# Fitting a minibinder to RsfS

How does a small protein grip a surface that mixes greasy side chains with charges and exposed backbone? Covering the greasy parts releases water, but any polar group buried along the way needs a new partner. That is the problem posed by this site on the ribosomal silencing factor RsfS, from an unclassified Candidatus Bipolaricaulota bacterium. All structures and binding outcomes here are computed predictions, not measurements.

Target sequence: MHIIEDKKGTHPVILDMRDTTIPTSWFLIAEGEHPLHVRALAEELLEKLPLEPSHLEGLTEGRWVLLDYGGVVIHLFEREARSFYDLEGLWSDKVVPNPE

Starting binder, 93 residues: SPEAEIAGTIISDEEGRLYVLVTVVPLEPAEYADVRIRIGDETYDVRAPLKPRRRGRSAAQFSVEISEYAPFSIEVEWNGKRASAVFLLRPLQ

The predicted pose of the binder on its target:
């Protein structure tokens, strides 16, 4: 699940959801610059990951794409939508720090 | 002009149980929002604590276990105001 980490401008963040009421263990949050970039990121994940998602939402619009892999839900936002919904702020105590 | 943004999608856990993942962003602060989810013949009511956000917004995100994959609606009430949204199932392509 590290394909996104190597992409410029995606700004990936991981949330540890294991001690929440949400049934997913991990959220991965990243962004694209615009809806076409978000769709391209989503399509690359669909091509390169060995698992098929249980649920896929928002791919056509590219504003907020959700890929549900069971234990991991990947949230791909266009930039303005990421700031608006601000899941990182909502779950700020769950943000996994990046290594230095 | 909506006074809140409502997002809903269906997800599953690793055992295949289904949930509606709900995200609510009222455009003004409140301590909680009362959320009603209608899916199939079922209705779920949740009082969601709202966490304050930047720029005077408040938000909550939570999930509710459901019995089947179906179209659903979400109604939200906070501070006497209401908003609603309907979510139709869409094909993957």
């Amino acid at each position: 699940m590290h394909i996104i980490e190597d992409k410029k401008g995606t700004h990936p963040v991981i949330l540890d959801m294991r001690d929440t009421t949400i049934p997913t263990s991990w959220f991965l949050i990243a962004e694209g610059e615009h809806p076409l970039h978000v769709r391209a990121l989503a399509e690359e994940l669909l091509e390169k990951l060995p698992l098929e998602p249980s649920h896929l939402e928002g791919l056509t619009e590219g504003r907020w794409v959700l890929l549900d892999y069971g234990g991991v839900v990947i949230h791909l936002f266009e930039r303005e939508a990421r700031s608006f919904y601000d899941l990182e702020g909502l779950w700020s105590d769950k943000v996994v720090p990046n290594p230095e | 002009s909506p006074e809140a943004e409502i997002a809903g999608t269906i997800i599953s856990d690793e055992e295949g149980r289904l949930y509606v993942l709900v995200t609510v962003v009222p455009l003004e602060p409140a301590e909680y929002a009362d959320v009603r989810i209608r899916i199939g013949d079922e209705t779920y009511d949740v009082r969601a604590p709202l966490k304050p956000r930047r720029r005077g917004r408040s938000a909550a995100q939570f999930s509710v276990e459901i019995s089947e994959y179906a179209p659903f609606s979400i109604e939200v009430e906070w501070n006497g105001k209401r908003a609603s949204a309907v979510f139709l199932l869409r094909p993957l392509q």

Each variant mutates the current lead, initially this starting binder, and is compared with it. Residues are the binder's unless labelled as the target's.

## 1. Positions 5 and 51

Q: What do E to Q at position 5 and K to F at position 51 do?

A: Predicted binding is about the same, so the lead stays. Q5 rests on target F84, as E5 does. F51 still touches target L90 but gives up lysine's hydrogen bond to its backbone, which suggests that bond is dispensable here.

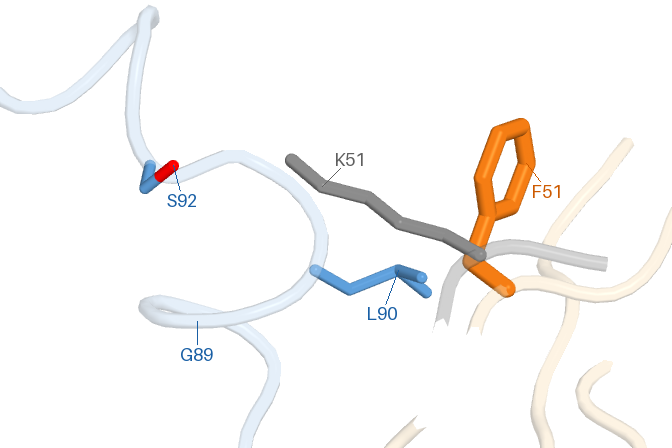
K to F at position 51 beside target G89, L90 and S92, with the old side chain gray, the new one orange and the target blue. In every panel, a dashed line is a polar contact in that particular model; some don't hold up in repeat predictions, and the text doesn't count them.

## 2. Positions 19, 53 and 57

Q: What about Y to K at position 19, with R to Y at positions 53 and 57?

A: Predicted affinity falls sharply, and the model cannot place the binder reliably. In the lead, Y19 covers target P23, R57 lies against target F84, and R53 forms a salt bridge with target D86. Tyrosine cannot supply that charge, one plausible cause among three mutations.

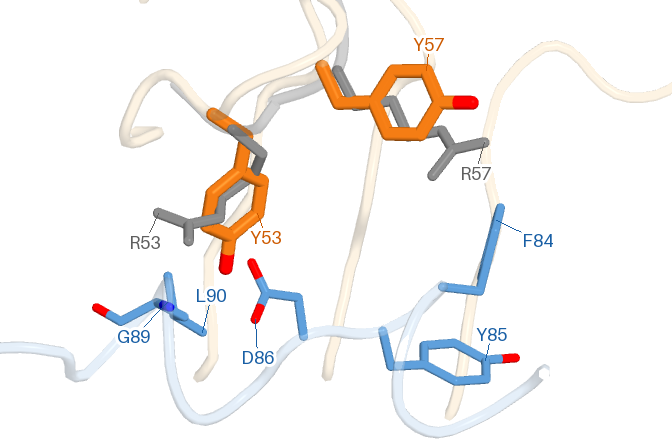
R to Y at positions 53 and 57, near target F84, D86 and L90.

## 3. Positions 19 and 90

Q: How do Y to M at position 19 and R to F at position 90 fare?

A: The variant ranks lower. M19 still meets target P23, while loop residue 90 loses its faint touch on target E57. I11 also leaves target P23. A flexible methionine may cover proline less well than a flat ring.

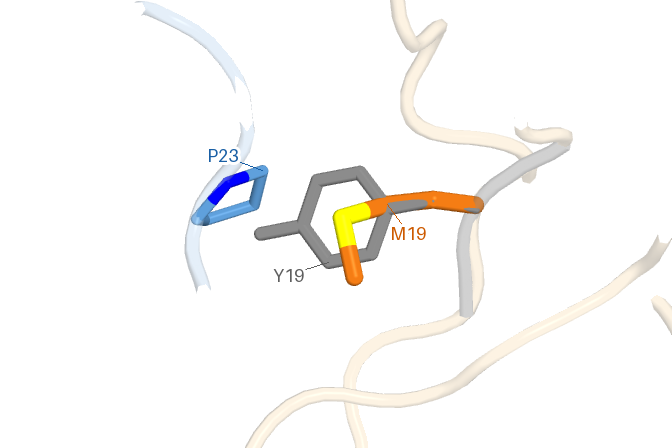
Y to M at position 19, beside target P23.

## 4. Positions 63 and 69

Q: What follows from S to A at position 63 and Y to E at position 69?

A: The modelled interface improves, and this becomes the current lead. Strand residue 63 trades a hydrogen bond to the backbone of target T21 for packing against target P23, a natural partner for a methyl group. Loop residue 69 goes from leaning on target H55 to hydrogen bonding with it, and I10 now touches that histidine too. Either mutation could be responsible.

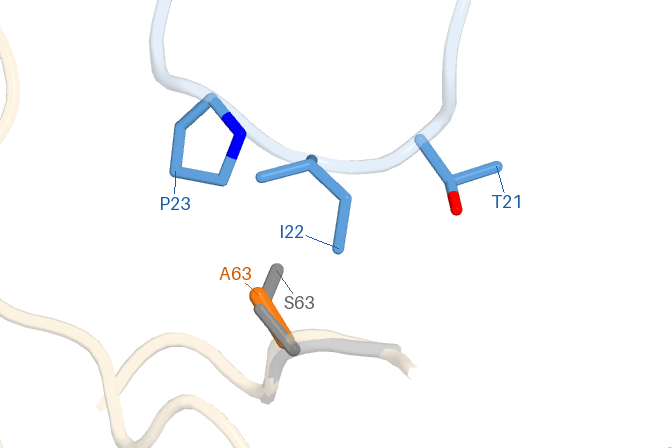
S to A at position 63, with target T21, I22 and P23.

## 5. Positions 21 and 51

Q: What happens with L to E at position 21 and K to L at position 51?

A: Predicted binding is much weaker, with no dependable docking arrangement. L21, on the second strand, normally sits against target I22, where a charge would probably be costly to bury. L51 also cannot make lysine's hydrogen bond to target L90.

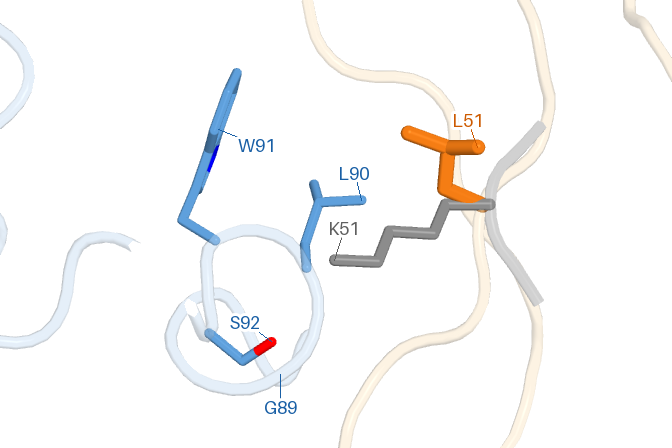
K to L at position 51 near target L90 and W91, with the variant laid onto the lead's pose.

## 6. Positions 9, 10 and 19

Q: And T to S at position 9, I to L at position 10, and Y to F at position 19?

A: Predicted affinity holds steady, and the lead is kept. Residue 9 swaps packing on target E57 and L66 for a hydrogen bond to that glutamate. L10 keeps its hold on target H55 and adds a backbone bond to target E57. F19 covers target P23 as tyrosine does. The extra bonds bring no net gain.

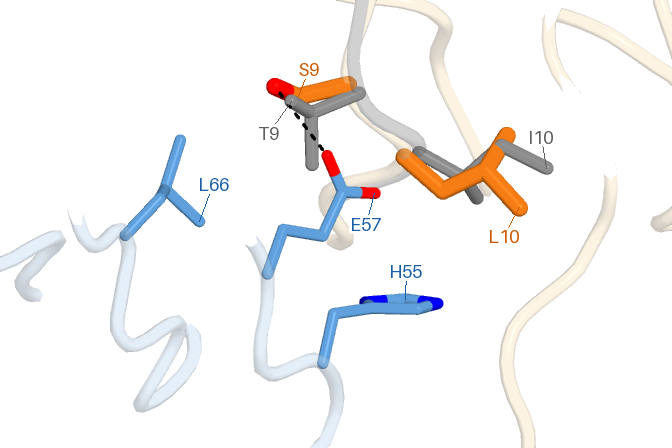
I to L at position 10 and T to S at position 9, facing target H55, E57 and L66.

## 7. Positions 13 and 19

Q: Where do D to Q at position 13 and Y to L at position 19 leave the design?

A: It ranks far lower. D13 only grazes the target, whereas Q13 reaches target T24 and bonds to the backbone of target G70. L19 stays on target P23. However, S12 loses a hydrogen bond to target D68 and E14 leaves target G71, so the new contacts may displace better ones.

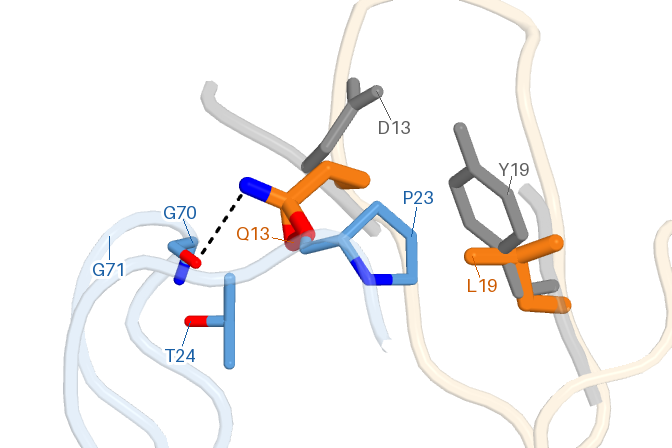
D to Q at position 13 and Y to L at position 19, with target P23, T24, G70 and G71.

## 8. Positions 11, 61 and 63

Q: What comes of I to M at position 11, Q to R at position 61, and A to I at position 63?

A: The modelled interface deteriorates severely, leaving no trustworthy pose. In the lead, I11 touches target D68, Q61 hydrogen bonds to target W91, and A63 meets target P23. All three replacements are longer or bulkier, so crowding is a reasonable guess.

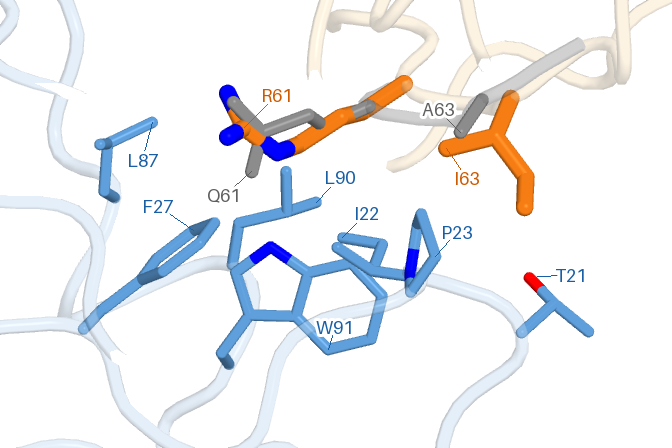
Q to R at position 61 and A to I at position 63, near target I22, P23 and W91.

## 9. Positions 13, 51 and 59

Q: How about D to V at position 13, K to F at position 51, and A to F at position 59?

A: Predicted affinity decreases steeply. V13 gains contact with target P23. Both phenylalanines sit on target L90, which A59 hardly reaches, and lysine's backbone bond goes. As in variant 7, changing D13 coincides with losing contacts to target D68 and G71, hinting that it supports its neighbours.

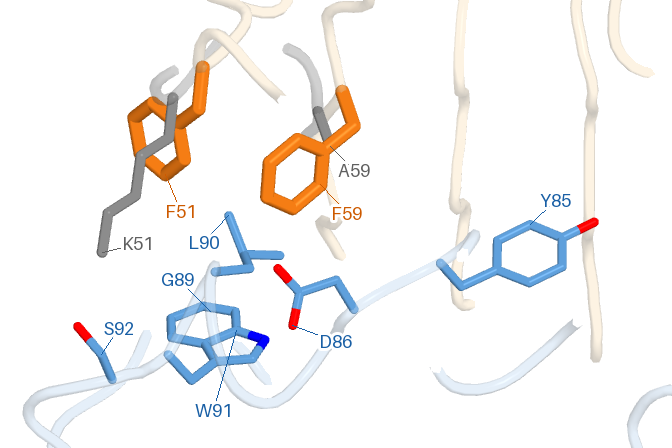
K to F at position 51 and A to F at position 59, around target G89, L90 and W91.

## 10. Positions 11 and 21

Q: What is the effect of I to V at position 11 and L to R at position 21?

A: Predicted binding is far weaker, and the binder's placement becomes uncertain. V11 shortens the side chain beside target D68, while R21 replaces leucine's contact with target I22. Both charges at position 21 now accompany large losses, suggesting a need for hydrocarbon, though neither is tested alone.

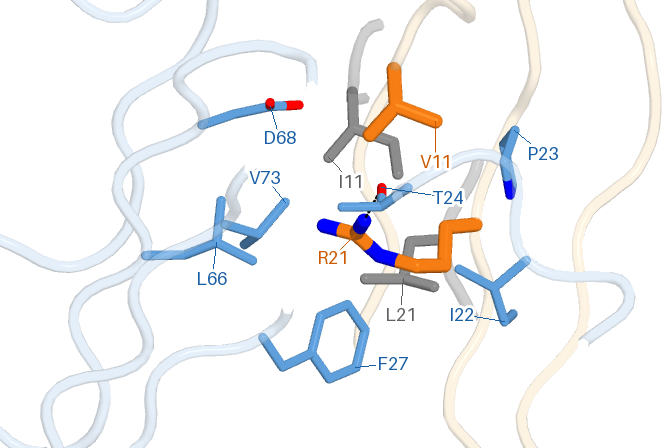
L to R at position 21 and I to V at position 11, near target I22, L66 and D68.

## 11. Positions 11, 62 and 63

Q: What if I to V at position 11 joins F to L at position 62 and A to L at position 63?

A: This variant ranks much lower. V11 touches target L66 as well as D68, and residue 62 loses its slight contact with target I22. L63 spreads from target P23 onto I22, which L21 no longer reaches. The larger residue may be pushing L21 aside.

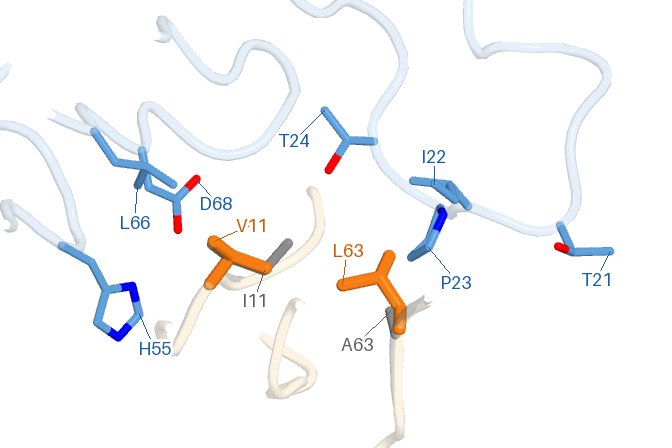
I to V at position 11 and A to L at position 63, with target I22, P23, L66 and D68.

## 12. Positions 25, 57 and 69

Q: What results from V to A at position 25, R to L at position 57, and E to R at position 69?

A: Predicted affinity falls a long way. L57 retains target F84, and R69 still hydrogen bonds to target H55. The clear loss is at strand position 25, where alanine cannot match valine's reach to target F84 and Y85. That probably leaves a gap, although the charge reversal at 69 may also matter.

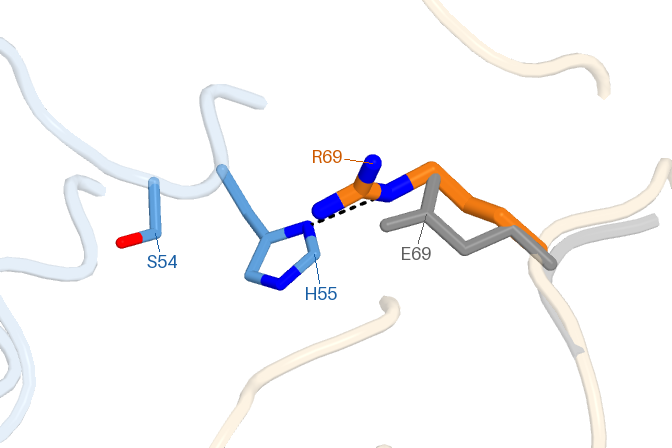
E to R at position 69, beside target S54 and H55.

## 13. Positions 5 and 51

Q: How do E to D at position 5 and K to G at position 51 compare?

A: The modelled interface deteriorates. D5 keeps target F84 and adds a hydrogen bond to target Y85. G51 abandons target L90, and R53 loses bonds to the backbone of target F84 and Y85. Glycine may loosen the strand that carries this arginine.

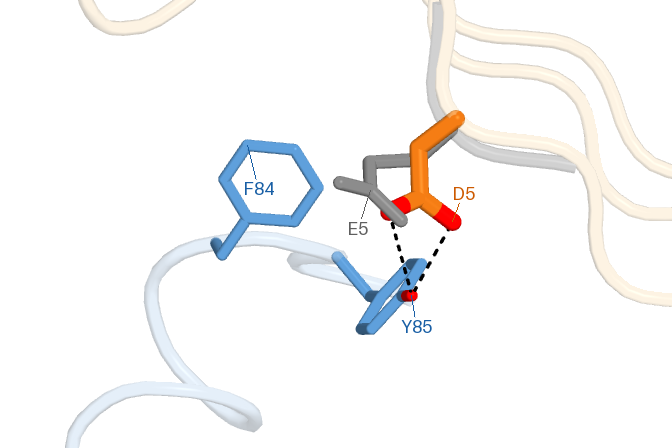
E to D at position 5, with target F84 and Y85.

## 14. Positions 9, 40 and 89

Q: What do T to S at position 9, G to A at position 40, and L to F at position 89 bring?

A: Predicted affinity rises, making this the current lead. S9 only brushes target E57 and L66, which T9 packs against. In the loops, residue 40 stays clear of the target and F89 newly grazes target H55. Elsewhere, I11 gains target L66 and L92 gains target P53. These modest shifts do not clearly explain the gain.

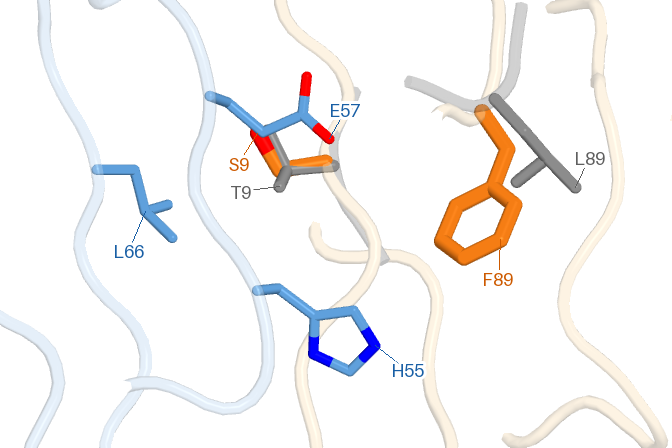
T to S at position 9 and L to F at position 89, near target H55, E57 and L66.

## 15. Positions 3 and 19

Q: What about E to D at position 3 and Y to F at position 19?

A: The ranking is essentially unchanged, and the lead stands. Neither acid at position 3 holds the target. F19 again covers target P23, so tyrosine's hydroxyl appears unnecessary.

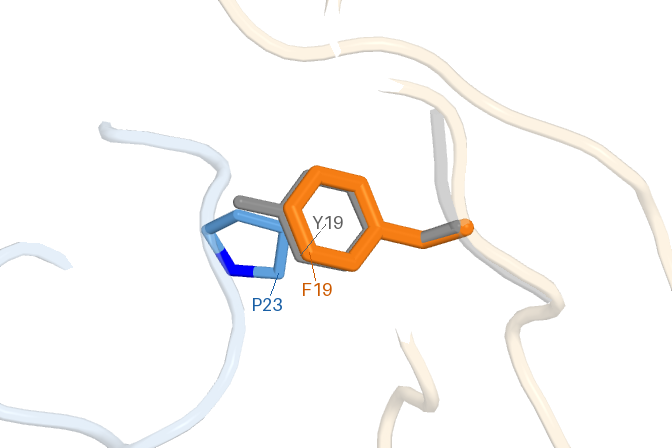
Y to F at position 19, against target P23.

## 16. Positions 12 and 63

Q: How do S to P at position 12 and A to S at position 63 play out?

A: Predicted binding is far weaker. S12 hydrogen bonds to target D68 through both backbone and side chain, whereas proline has no amide hydrogen or hydroxyl and makes only glancing contact. Neighbours I10, I11 and E14 lose contacts too. S63 returns from target P23 to its original bond with target T21, making proline the likelier cause.

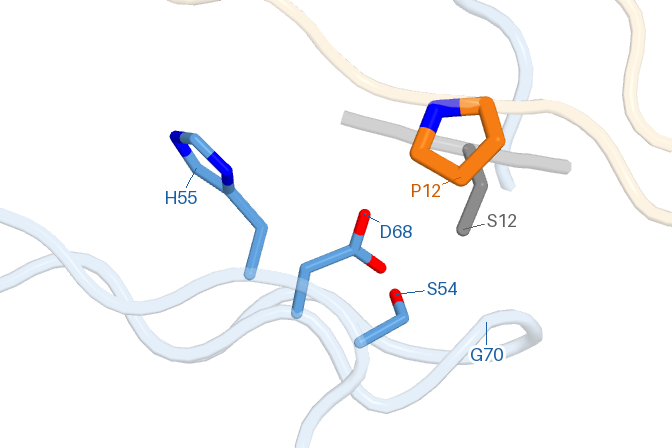
S to P at position 12, near target S54, H55, D68 and G70.

## 17. Positions 59 and 92

Q: What happens with A to L at position 59 and L to A at position 92?

A: Predicted affinity barely moves, so the lead remains. L59 turns a faint touch on target L90 into real packing, while A92 gives up leucine's contacts along target P53 to L56. The two may cancel, or both may matter little.

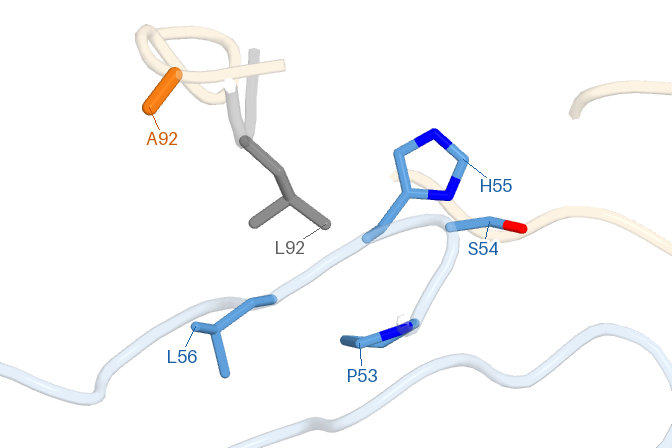
L to A at position 92, beside target P53, S54, H55 and L56.

## What this target wants

Variant 14 is the best overall, ranking above the start with a confidently modelled interface. It carries A63 and E69 from variant 4, plus S9, A40 and F89.

Final sequence: SPEAEIAGSIISDEEGRLYVLVTVVPLEPAEYADVRIRIADETYDVRAPLKPRRRGRSAAQFAVEISEEAPFSIEVEWNGKRASAVFLFRPLQ

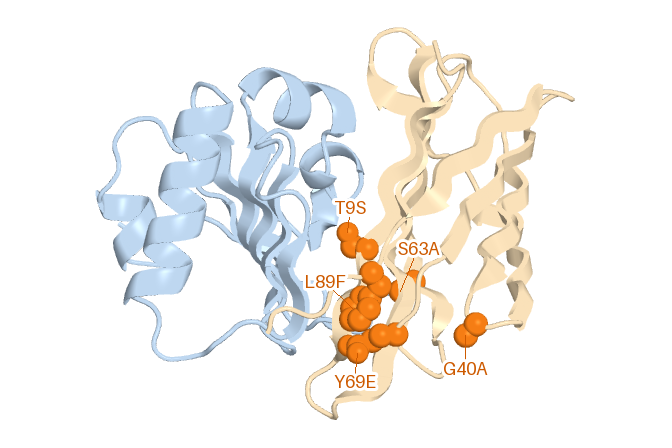
The final complex, with the target pale blue, the binder pale orange and side chains that differ from the start as orange spheres.

Because the mutations come in groups, each preference is an inference. Around target I22 and P23, the predictions favor a hydrophobic L21, an aromatic ring at 19 and a small residue at 63, alanine in the best design. Along the first strand, they favor keeping I11 and D13, with S12 free to hydrogen bond to target D68. E69 offers target H55 a polar partner.

At the target's helical patch, they favor V25 against F84 and Y85, a positive R53 paired with target D86, and a side chain at 51 that reaches target L90. They argue against charge at 21, bulk at 63, proline at 12, and trimming 25 or 51, and give little reason to add contacts that disturb existing ones.